# Side-chain replacements in a minibinder against RNA polymerase subunit alpha

The surface covered by this binder ran from a hydrophobic patch of helices and strands, across a lysine-rich loop, to a strand bearing aromatic and aliphatic side chains. It belonged to the alpha subunit of DNA-directed RNA polymerase from Euglena myxocylindracea.

Target sequence: MKLLNLKIMNKKRLKDQLYLLVILEKNLIKLELLSFSNLIRRILLKEIYNFKVSTISIFLFNSNKFCYKIHEFTKVEEVKNNLVSFLILLKEIKFRSYYKLKTKRTFALLKIKQFTQVFLTDIILPNNFKILSIDNNLIKLNSLDINLKVLLELHKSKGYNFNPVKKVNYIEENNVYFEIYTNQTSTPLEVLVKSLKIIKLETYLAI

Starting binder sequence: GGKSLVEQALEAARELVRNDPDDADVGVDDNDEESEEFVDLDNYLYAQRVFLGGDVEESYRLGEEEAREIVRRRRQ

Backbone model:
Amino acid sequence: MKLLNLKIMNKKRLKDQLYLLVILEKNLIKLELLSFSNLIRRILLKEIYNFKVSTISIFLFNSNKFCYKIHEFTKVEEVKNNLVSFLILLKEIKFRSYYKLKTKRTFALLKIKQFTQVFLTDIILPNNFKILSIDNNLIKLNSLDINLKVLLELHKSKGYNFNPVKKVNYIEENNVYFEIYTNQTSTPLEVLVKSLKIIKLETYLAI
Amino acid sequence: GGKSLVEQALEAARELVRNDPDDADVGVDDNDEESEEFVDLDNYLYAQRVFLGGDVEESYRLGEEEAREIVRRRRQ
């Protein structure tokens, strides 16, 4: 027996956000969806996984000879100010994962030659990842004879800093109206599907 | 029995994904906790070589050269 249907009422691309208005249509007049809707909202706000740069490792080379490794928390006097701004930019990169790749941890590479301007497109990404560019330029390093190799660890996790969902509202009158806002790393429809998968799994395990 | 409420909602939402031209090419990740160790093999092998403690000096010198060699071998 079919108890409900879903319809998209509105979709918008805002400045830094994606918006969806979706209706959960009841096929039974007495079906109450309030608890179900609240569960969807809670899962959307707390349990959605996303990728973010977790660790940055920098390998410093002088005239093609390895000098040493710089960890993101290591202070290096020669490049400190320039490097700190660069690391902040790398940590802020937004990624989109395409297709059904089920990975929790992967790596991206960036090779920086002396006196070059670094672009987001210079990052060598794993298969099925794309950078969502906010700015085309990253930074120019003012090193005379230094090359850097940067290893970015991408980690899939949940929590406030990872979650693509920004805002969720719902109202139940005759049907339920959901408003979902996401950043650009995931679409609202995609995260709705993910939330329903999580609810299904949790219902199964609770038996 | 029949399909639960959440199963019907999931099927309806998946149908919207398939039929939406904006979302048609988007893969939907499995949030199954049992898949947490799945890693992109190519980058995992390279990253392991770079981050292995005992082999760090060899991996540093080989990191750039080996990455390019791995790429060349795959293009052949």

All structures and changes in binding described here were computed, and none was measured.

The 76-residue binder laid its first helix against target Leu4, Leu6, Phe36, Leu189 and Leu196. An acidic loop followed, passing target Lys11, and the second helix reached target Phe107 and Leu109. A third helix met the target near Phe59. Each variant was made from the best design up to that point, called the baseline, and compared with it.

## A13T, V39D and A47L

The variant carrying A13T, V39D and A47L was set against the starting design, and its predicted binding was inferior. Binder Ala13 had grazed target Leu6, Val193 and Leu196, binder Val39 had brushed target Thr103 and Arg105, and binder Ala47 had lacked a consistent partner. The variant could not be placed reliably on the target. A branched, polar threonine may have suited the hydrophobic patch poorly, but no single replacement could be blamed. The starting design remained the baseline.

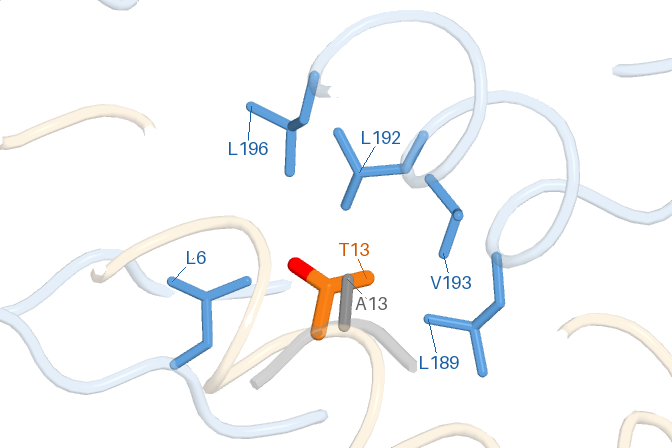
A13T is shown with the old side chain in gray, the new one in orange, and target Leu6, Leu189, Leu192, Val193 and Leu196 in blue. Dashes in these pictures mark polar contacts in a single prediction; some don't hold up in repeat predictions, and the text doesn't count them.

## D23N, A47M and Y60R

Here D23N, A47M and Y60R were examined, and together they slightly enhanced modelled binding. In the binder's loop, Asn23 kept the hydrogen bond to target Thr187 but gave up aspartate's salt bridge with target Lys11. On the second helix, Met47 reached target Leu109, Ile124 and Leu125, which alanine had not. On the third, Arg60 lost the tyrosine's contacts with target Phe59, Phe66 and Lys69.

The binder also shifted, forming backbone hydrogen bonds with target Arg105. Methionine's hydrophobic contacts plausibly helped offset the losses, although its effect was not isolated. All three replacements were carried forward.

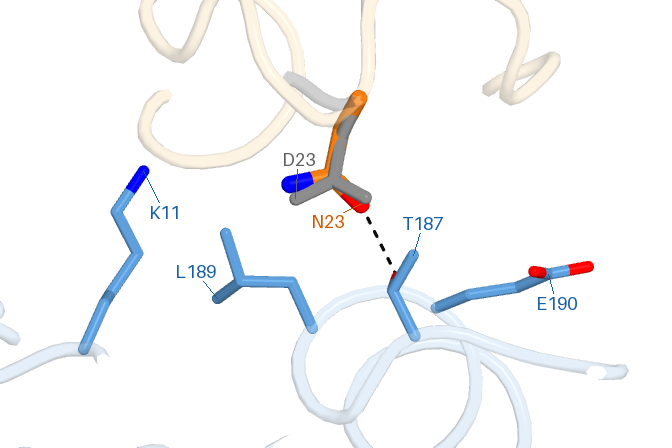
D23N is shown beside target Lys11, Thr187, Leu189 and Glu190.

## L5I

L5I was predicted to be neutral for binding. Near the start of the binder's first helix, isoleucine rested against target Leu4 and Phe36 as leucine had, and also reached target Leu28. Elsewhere, binder Met47 lost touch with target Leu109 and Leu125. The site seemed to accept either hydrophobic isomer, and the baseline kept Leu5.

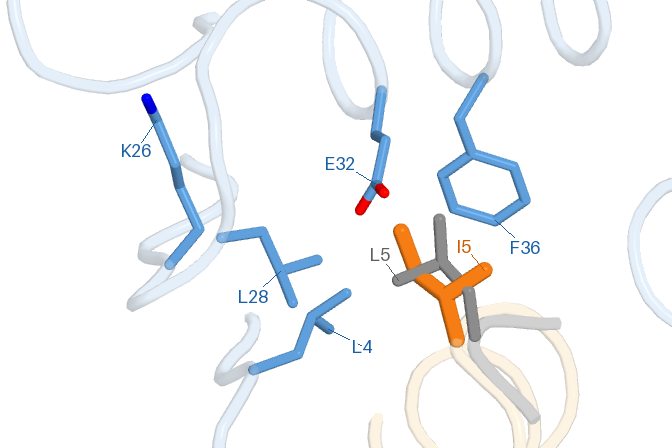
L5I is shown among target Leu4, Lys26, Leu28, Glu32 and Phe36.

## Q8E, E33D and V50A

With Q8E, E33D and V50A, computed binding was probably indistinguishable from the baseline's. Binder Glu8 preserved glutamine's hydrogen bond to the backbone of target Leu3 and added contact with target Lys2. Neither acid at binder position 33 had a settled partner. Binder Ala50 retained valine's hydrogen bond to target Lys111, which used the binder's main chain and so needed no particular side chain. The binder moved somewhat, and none of the replacements was kept.

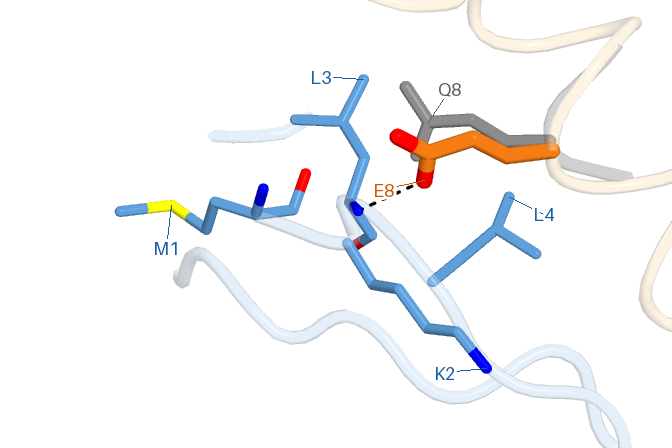
Q8E is shown alongside target Met1, Lys2, Leu3 and Leu4.

## E7V, L16V and Y44I

Compared with the baseline, the E7V, L16V and Y44I variant was predicted to bind less well. Each position kept its target partners: Lys200 for binder residue 7, Leu6, Ile8 and Leu189 for residue 16, and Phe107 for residue 44. The binder shifted, however, separating its Ala9 from target Leu4 and its Ala12 from target Leu6. The smaller, beta-branched side chains may have fitted less snugly, and valine generally favors helices less than glutamate or leucine does. The baseline stood.

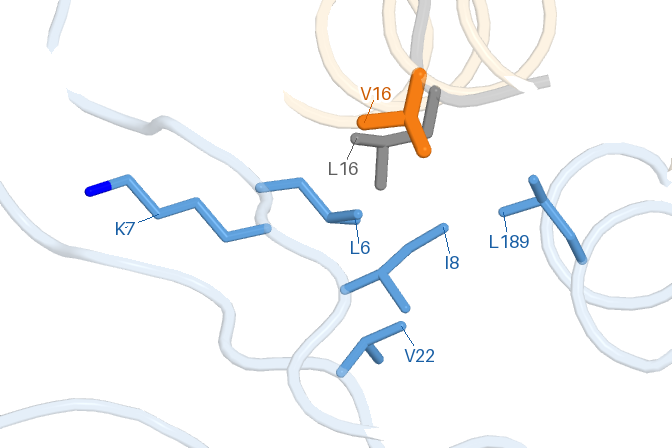
L16V is shown with target Leu6, Lys7, Ile8, Val22 and Leu189.

## G27D, D40Y and E64R

G27D, D40Y and E64R were examined together, and they enhanced predicted binding. In the binder's loop, Asp27 met target Lys100 where glycine had made no lasting contact, bringing negative charge to a basic stretch. Binder Tyr40 exchanged aspartate's hydrogen bonds with target Arg105 and Thr106 for packing against target Arg105 and Phe107, both suitable neighbors for an aromatic ring. Arg64, on the third helix, only skimmed target Asn127.

As the binder repositioned, its Asp42 and Asn43 gained hydrogen bonds to target Asn127. The credit could not be divided, and all three replacements entered the baseline.

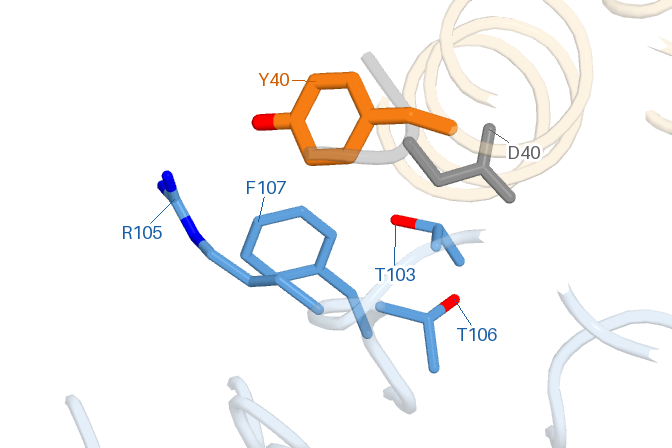
D40Y is shown next to target Thr103, Arg105, Thr106 and Phe107.

## V39E

V39E was favorable for modelled binding. On the binder's second helix, valine had touched only target Thr103. Glutamate extended along target Leu101, Lys102 and Thr103 and hydrogen-bonded to the backbone of the latter two. Binder Glu33 also gained contact with target Lys100 and Lys102.

Because this replacement came alone, the gain could be assigned to it. The likely reason was a carboxylate with enough reach to engage backbone amides in a positively charged loop. Glu39 was carried forward.

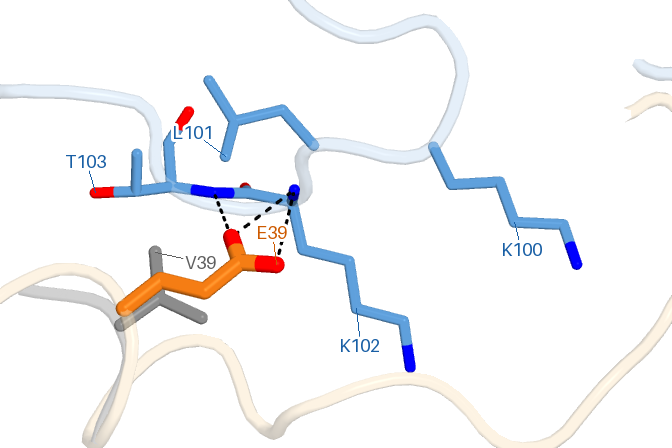
V39E is shown against target Lys100, Leu101, Lys102 and Thr103.

## L5M, Y40N and N43W

The combination of L5M, Y40N and N43W was flagged in the prediction as probably far looser than the baseline. Binder Met5 kept leucine's partners. Binder Asn40 hydrogen-bonded to target Thr103 but surrendered the tyrosine's packing against target Arg105 and Phe107. At binder position 43, tryptophan lost asparagine's hydrogen bonds to target Thr106 and Asn127, instead bonding to the backbone of target Phe107 and spreading over that residue, Ile124, Leu125 and Pro126.

Removing one ring and inserting a bulkier one a turn away may have unsettled the second helix despite tryptophan's broad contact. The variant was dropped.

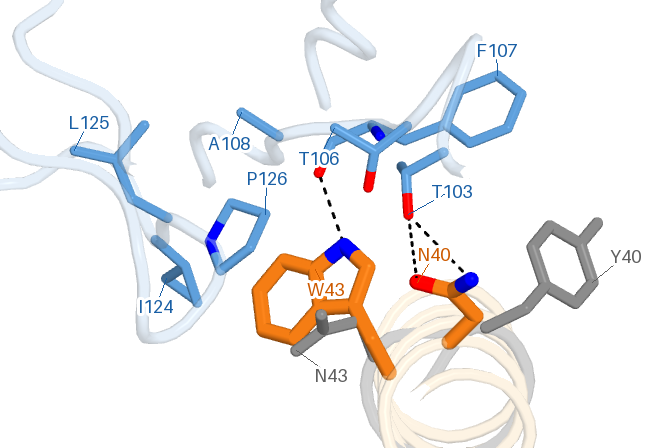
N43W and Y40N are shown with target Thr103, Thr106, Phe107, Ile124, Leu125 and Pro126.

## E33D

The E33D variant was set against the baseline, and its computed binding was indistinguishable. In the binder's loop, Glu33 had touched target Lys100 and Lys102, forming a salt bridge with the latter. The shorter aspartate paired with target Lys100 instead. One lysine apparently served as well as the other, and Glu33 stayed.

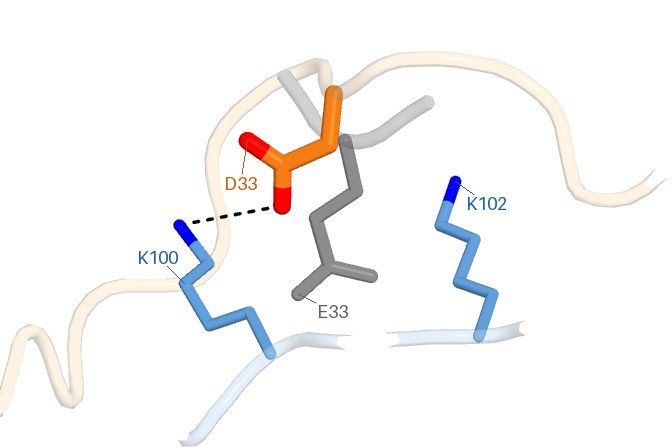
E33D is shown near target Lys100 and Lys102.

## V28Y

When V28Y was examined, predicted binding was essentially unaffected. Valine in the binder's loop had lain against target Tyr99 and Val193, whereas tyrosine contacted target Tyr98 and hydrogen-bonded to it. Nearby, binder Val26 lost target Tyr99 and Glu190. This looked like an even trade within an adaptable loop, and the baseline retained Val28.

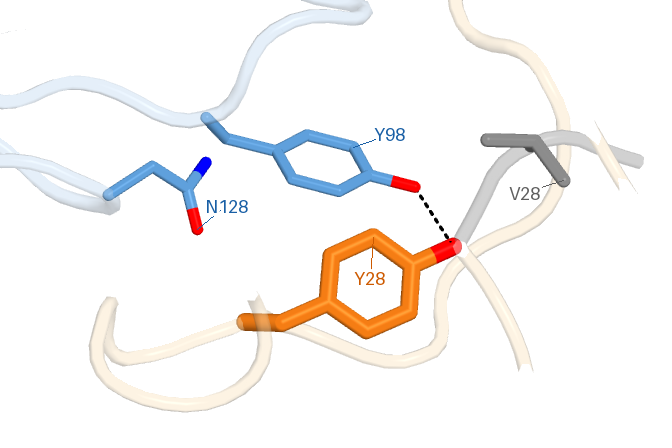
V28Y is shown with target Tyr98 and Asn128, with the old binder superimposed on the new pose.

## D27N, E34D and Y44A

D27N, E34D and Y44A were jointly unfavorable for predicted binding. Neutral Asn27 in the binder lost aspartate's salt bridge to target Lys100 and lay against target Tyr99. Binder Asp34 made a backbone hydrogen bond to target Lys102, which glutamate had hardly reached. Binder Ala44 kept only a trace of the tyrosine's contact with target Phe107. Either the lost charge pair or the missing ring could have explained the decline, and nothing was carried forward.

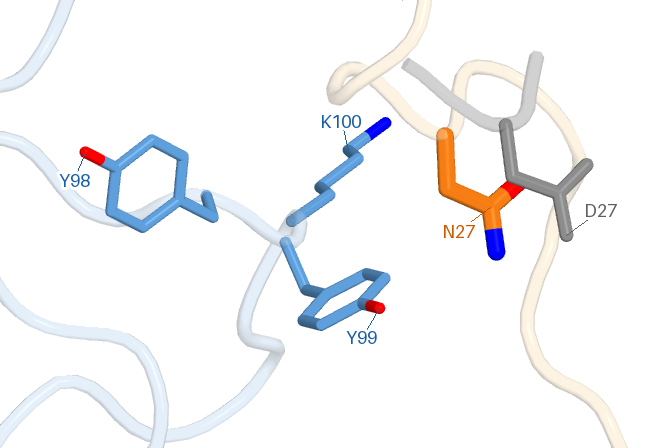
D27N is shown beside target Tyr98, Tyr99 and Lys100.

## A9M, L16W and V28L

With A9M, L16W and V28L, modelled binding was probably looser than the baseline's. Binder Met9 kept alanine's contacts with target Leu4, Phe36 and Leu196 and extended to target Leu24 and Ile40. Binder Trp16 kept leucine's partners, adding target Lys7 and a hydrogen bond to the backbone of target Leu6. Binder Leu28 stayed on target Val193 while exchanging Tyr99 for Glu190 and Lys197.

These added contacts did not explain the result. Binder Val6 lost target Leu196 and binder Gln8 lost its bond to target Leu4, so the extra bulk may have disturbed the seating of the first helix. The baseline was unchanged.

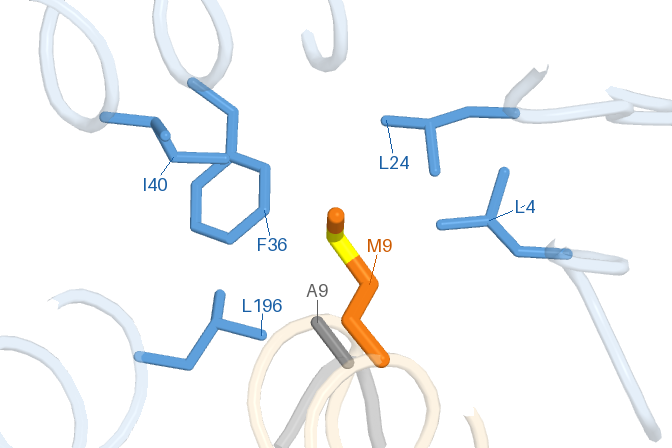
A9M is shown among target Leu4, Leu24, Phe36, Ile40 and Leu196.

## D27Q, Y40Q and M47L

Set against the baseline, the D27Q, Y40Q and M47L variant had inferior computed binding. Binder Gln27 still touched target Lys100 but could not form the salt bridge. Binder Gln40 left target Arg105 and Phe107 and scarcely reached Thr103. Binder Leu47 met target Phe107 and Pro126, whereas methionine had covered Phe107, Ala108, Ile124 and Leu125. Each replacement removed a plausibly useful interaction, so their shares remained unknown. None was kept.

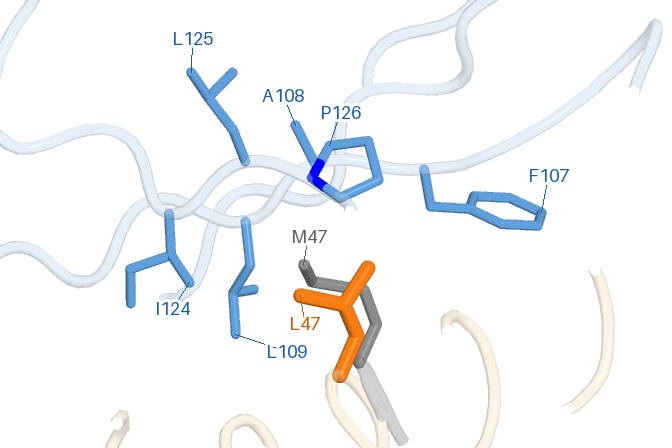
M47L is shown with target Phe107, Ala108, Leu109, Ile124, Leu125 and Pro126.

## R14E, E33I and V50E

Here R14E, E33I and V50E were examined, and they diminished predicted binding. On the binder's first helix, Glu14 turned a like-charge encounter with target Lys197 into a salt bridge. Binder Glu50 gained a salt bridge with target Lys111 but lost valine's contact with target Leu109. Binder Ile33 gave up glutamate's contacts with target Lys100 and Lys102. Exposed salt bridges often yield little because water competes for the charges, and these may not have repaid the losses. The baseline was retained.

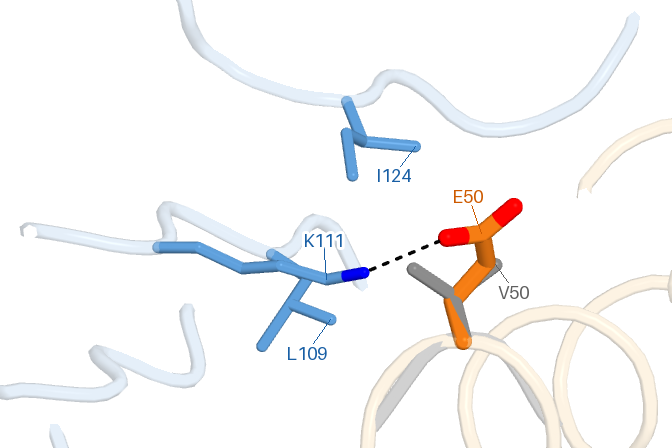
V50E is shown near target Leu109, Lys111 and Ile124.

## D30Q

D30Q was neutral for modelled binding. Aspartate in the binder's loop had made only glancing contact with target Lys197. Glutamine hydrogen-bonded to target Tyr98 and, through its backbone, to target Lys100. Meanwhile, that lysine lost its salt bridge with binder Asp27 and its hydrogen bond with binder Asp29. The changes appeared to cancel, and Asp30 stayed.

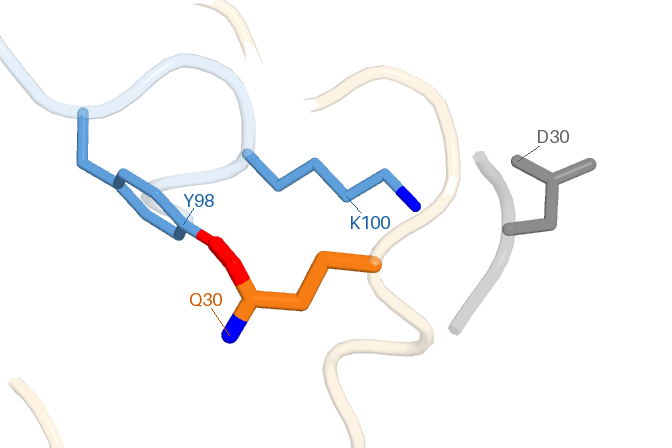
D30Q is shown with target Tyr98 and Lys100, with the old binder overlaid on the new pose.

## The resulting design

The best design overall was the V39E variant, which also carried D23N, G27D, D40Y, A47M, Y60R and E64R. It was predicted to bind far better than the starting design, with moderate confidence in the modelled interface.

Final binder sequence: GGKSLVEQALEAARELVRNDPDNADVDVDDNDEESEEFEYLDNYLYMQRVFLGGDVEESRRLGREEAREIVRRRRQ

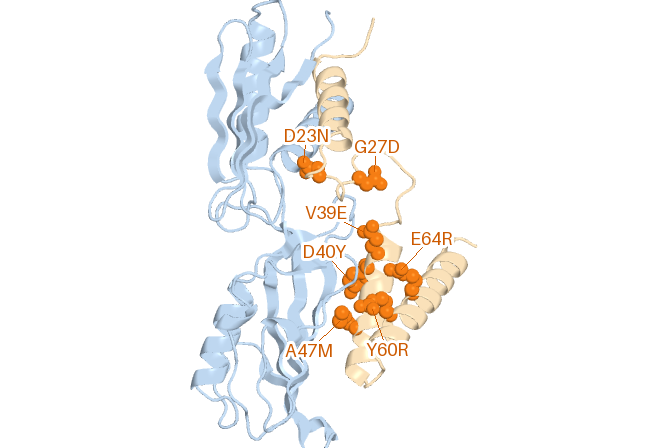
The whole final complex is shown with the target in pale blue, the binder in pale orange, and side chains that differ from the start as orange spheres.

## What this target wants from a binder

Along the binder's first helix, the predictions favored keeping the modest hydrophobic side chains of Leu5, Val6, Ala9, Leu10 and Leu16 against the patch around target Leu6, Phe36 and Leu196. Isoleucine was tolerated at binder position 5. Combinations that enlarged binder Ala9 or Ala13, or resized Leu16, fared worse.

Facing target Lys100 to Thr103, they favored acidic binder residues at positions 27, 33 and 39. Glutamate at 39 had the clearest support, since it improved predicted binding on its own. Aspartate there appeared only in a poorer combination, whereas either acid served at 33.

Around target Phe107, Leu109 and Ile124 to Asn127, they favored a second helix with aromatic rings at binder positions 40 and 44, a hydrogen-bonding asparagine at 43, a flexible methionine at 47 and a small nonpolar residue at 50. These preferences came from grouped replacements and were less certain.

The changes to avoid, by these predictions, were stripping those rings, neutralizing the acids facing the target's lysine-rich loop, and adding bulk or salt bridges at the expense of an existing fit.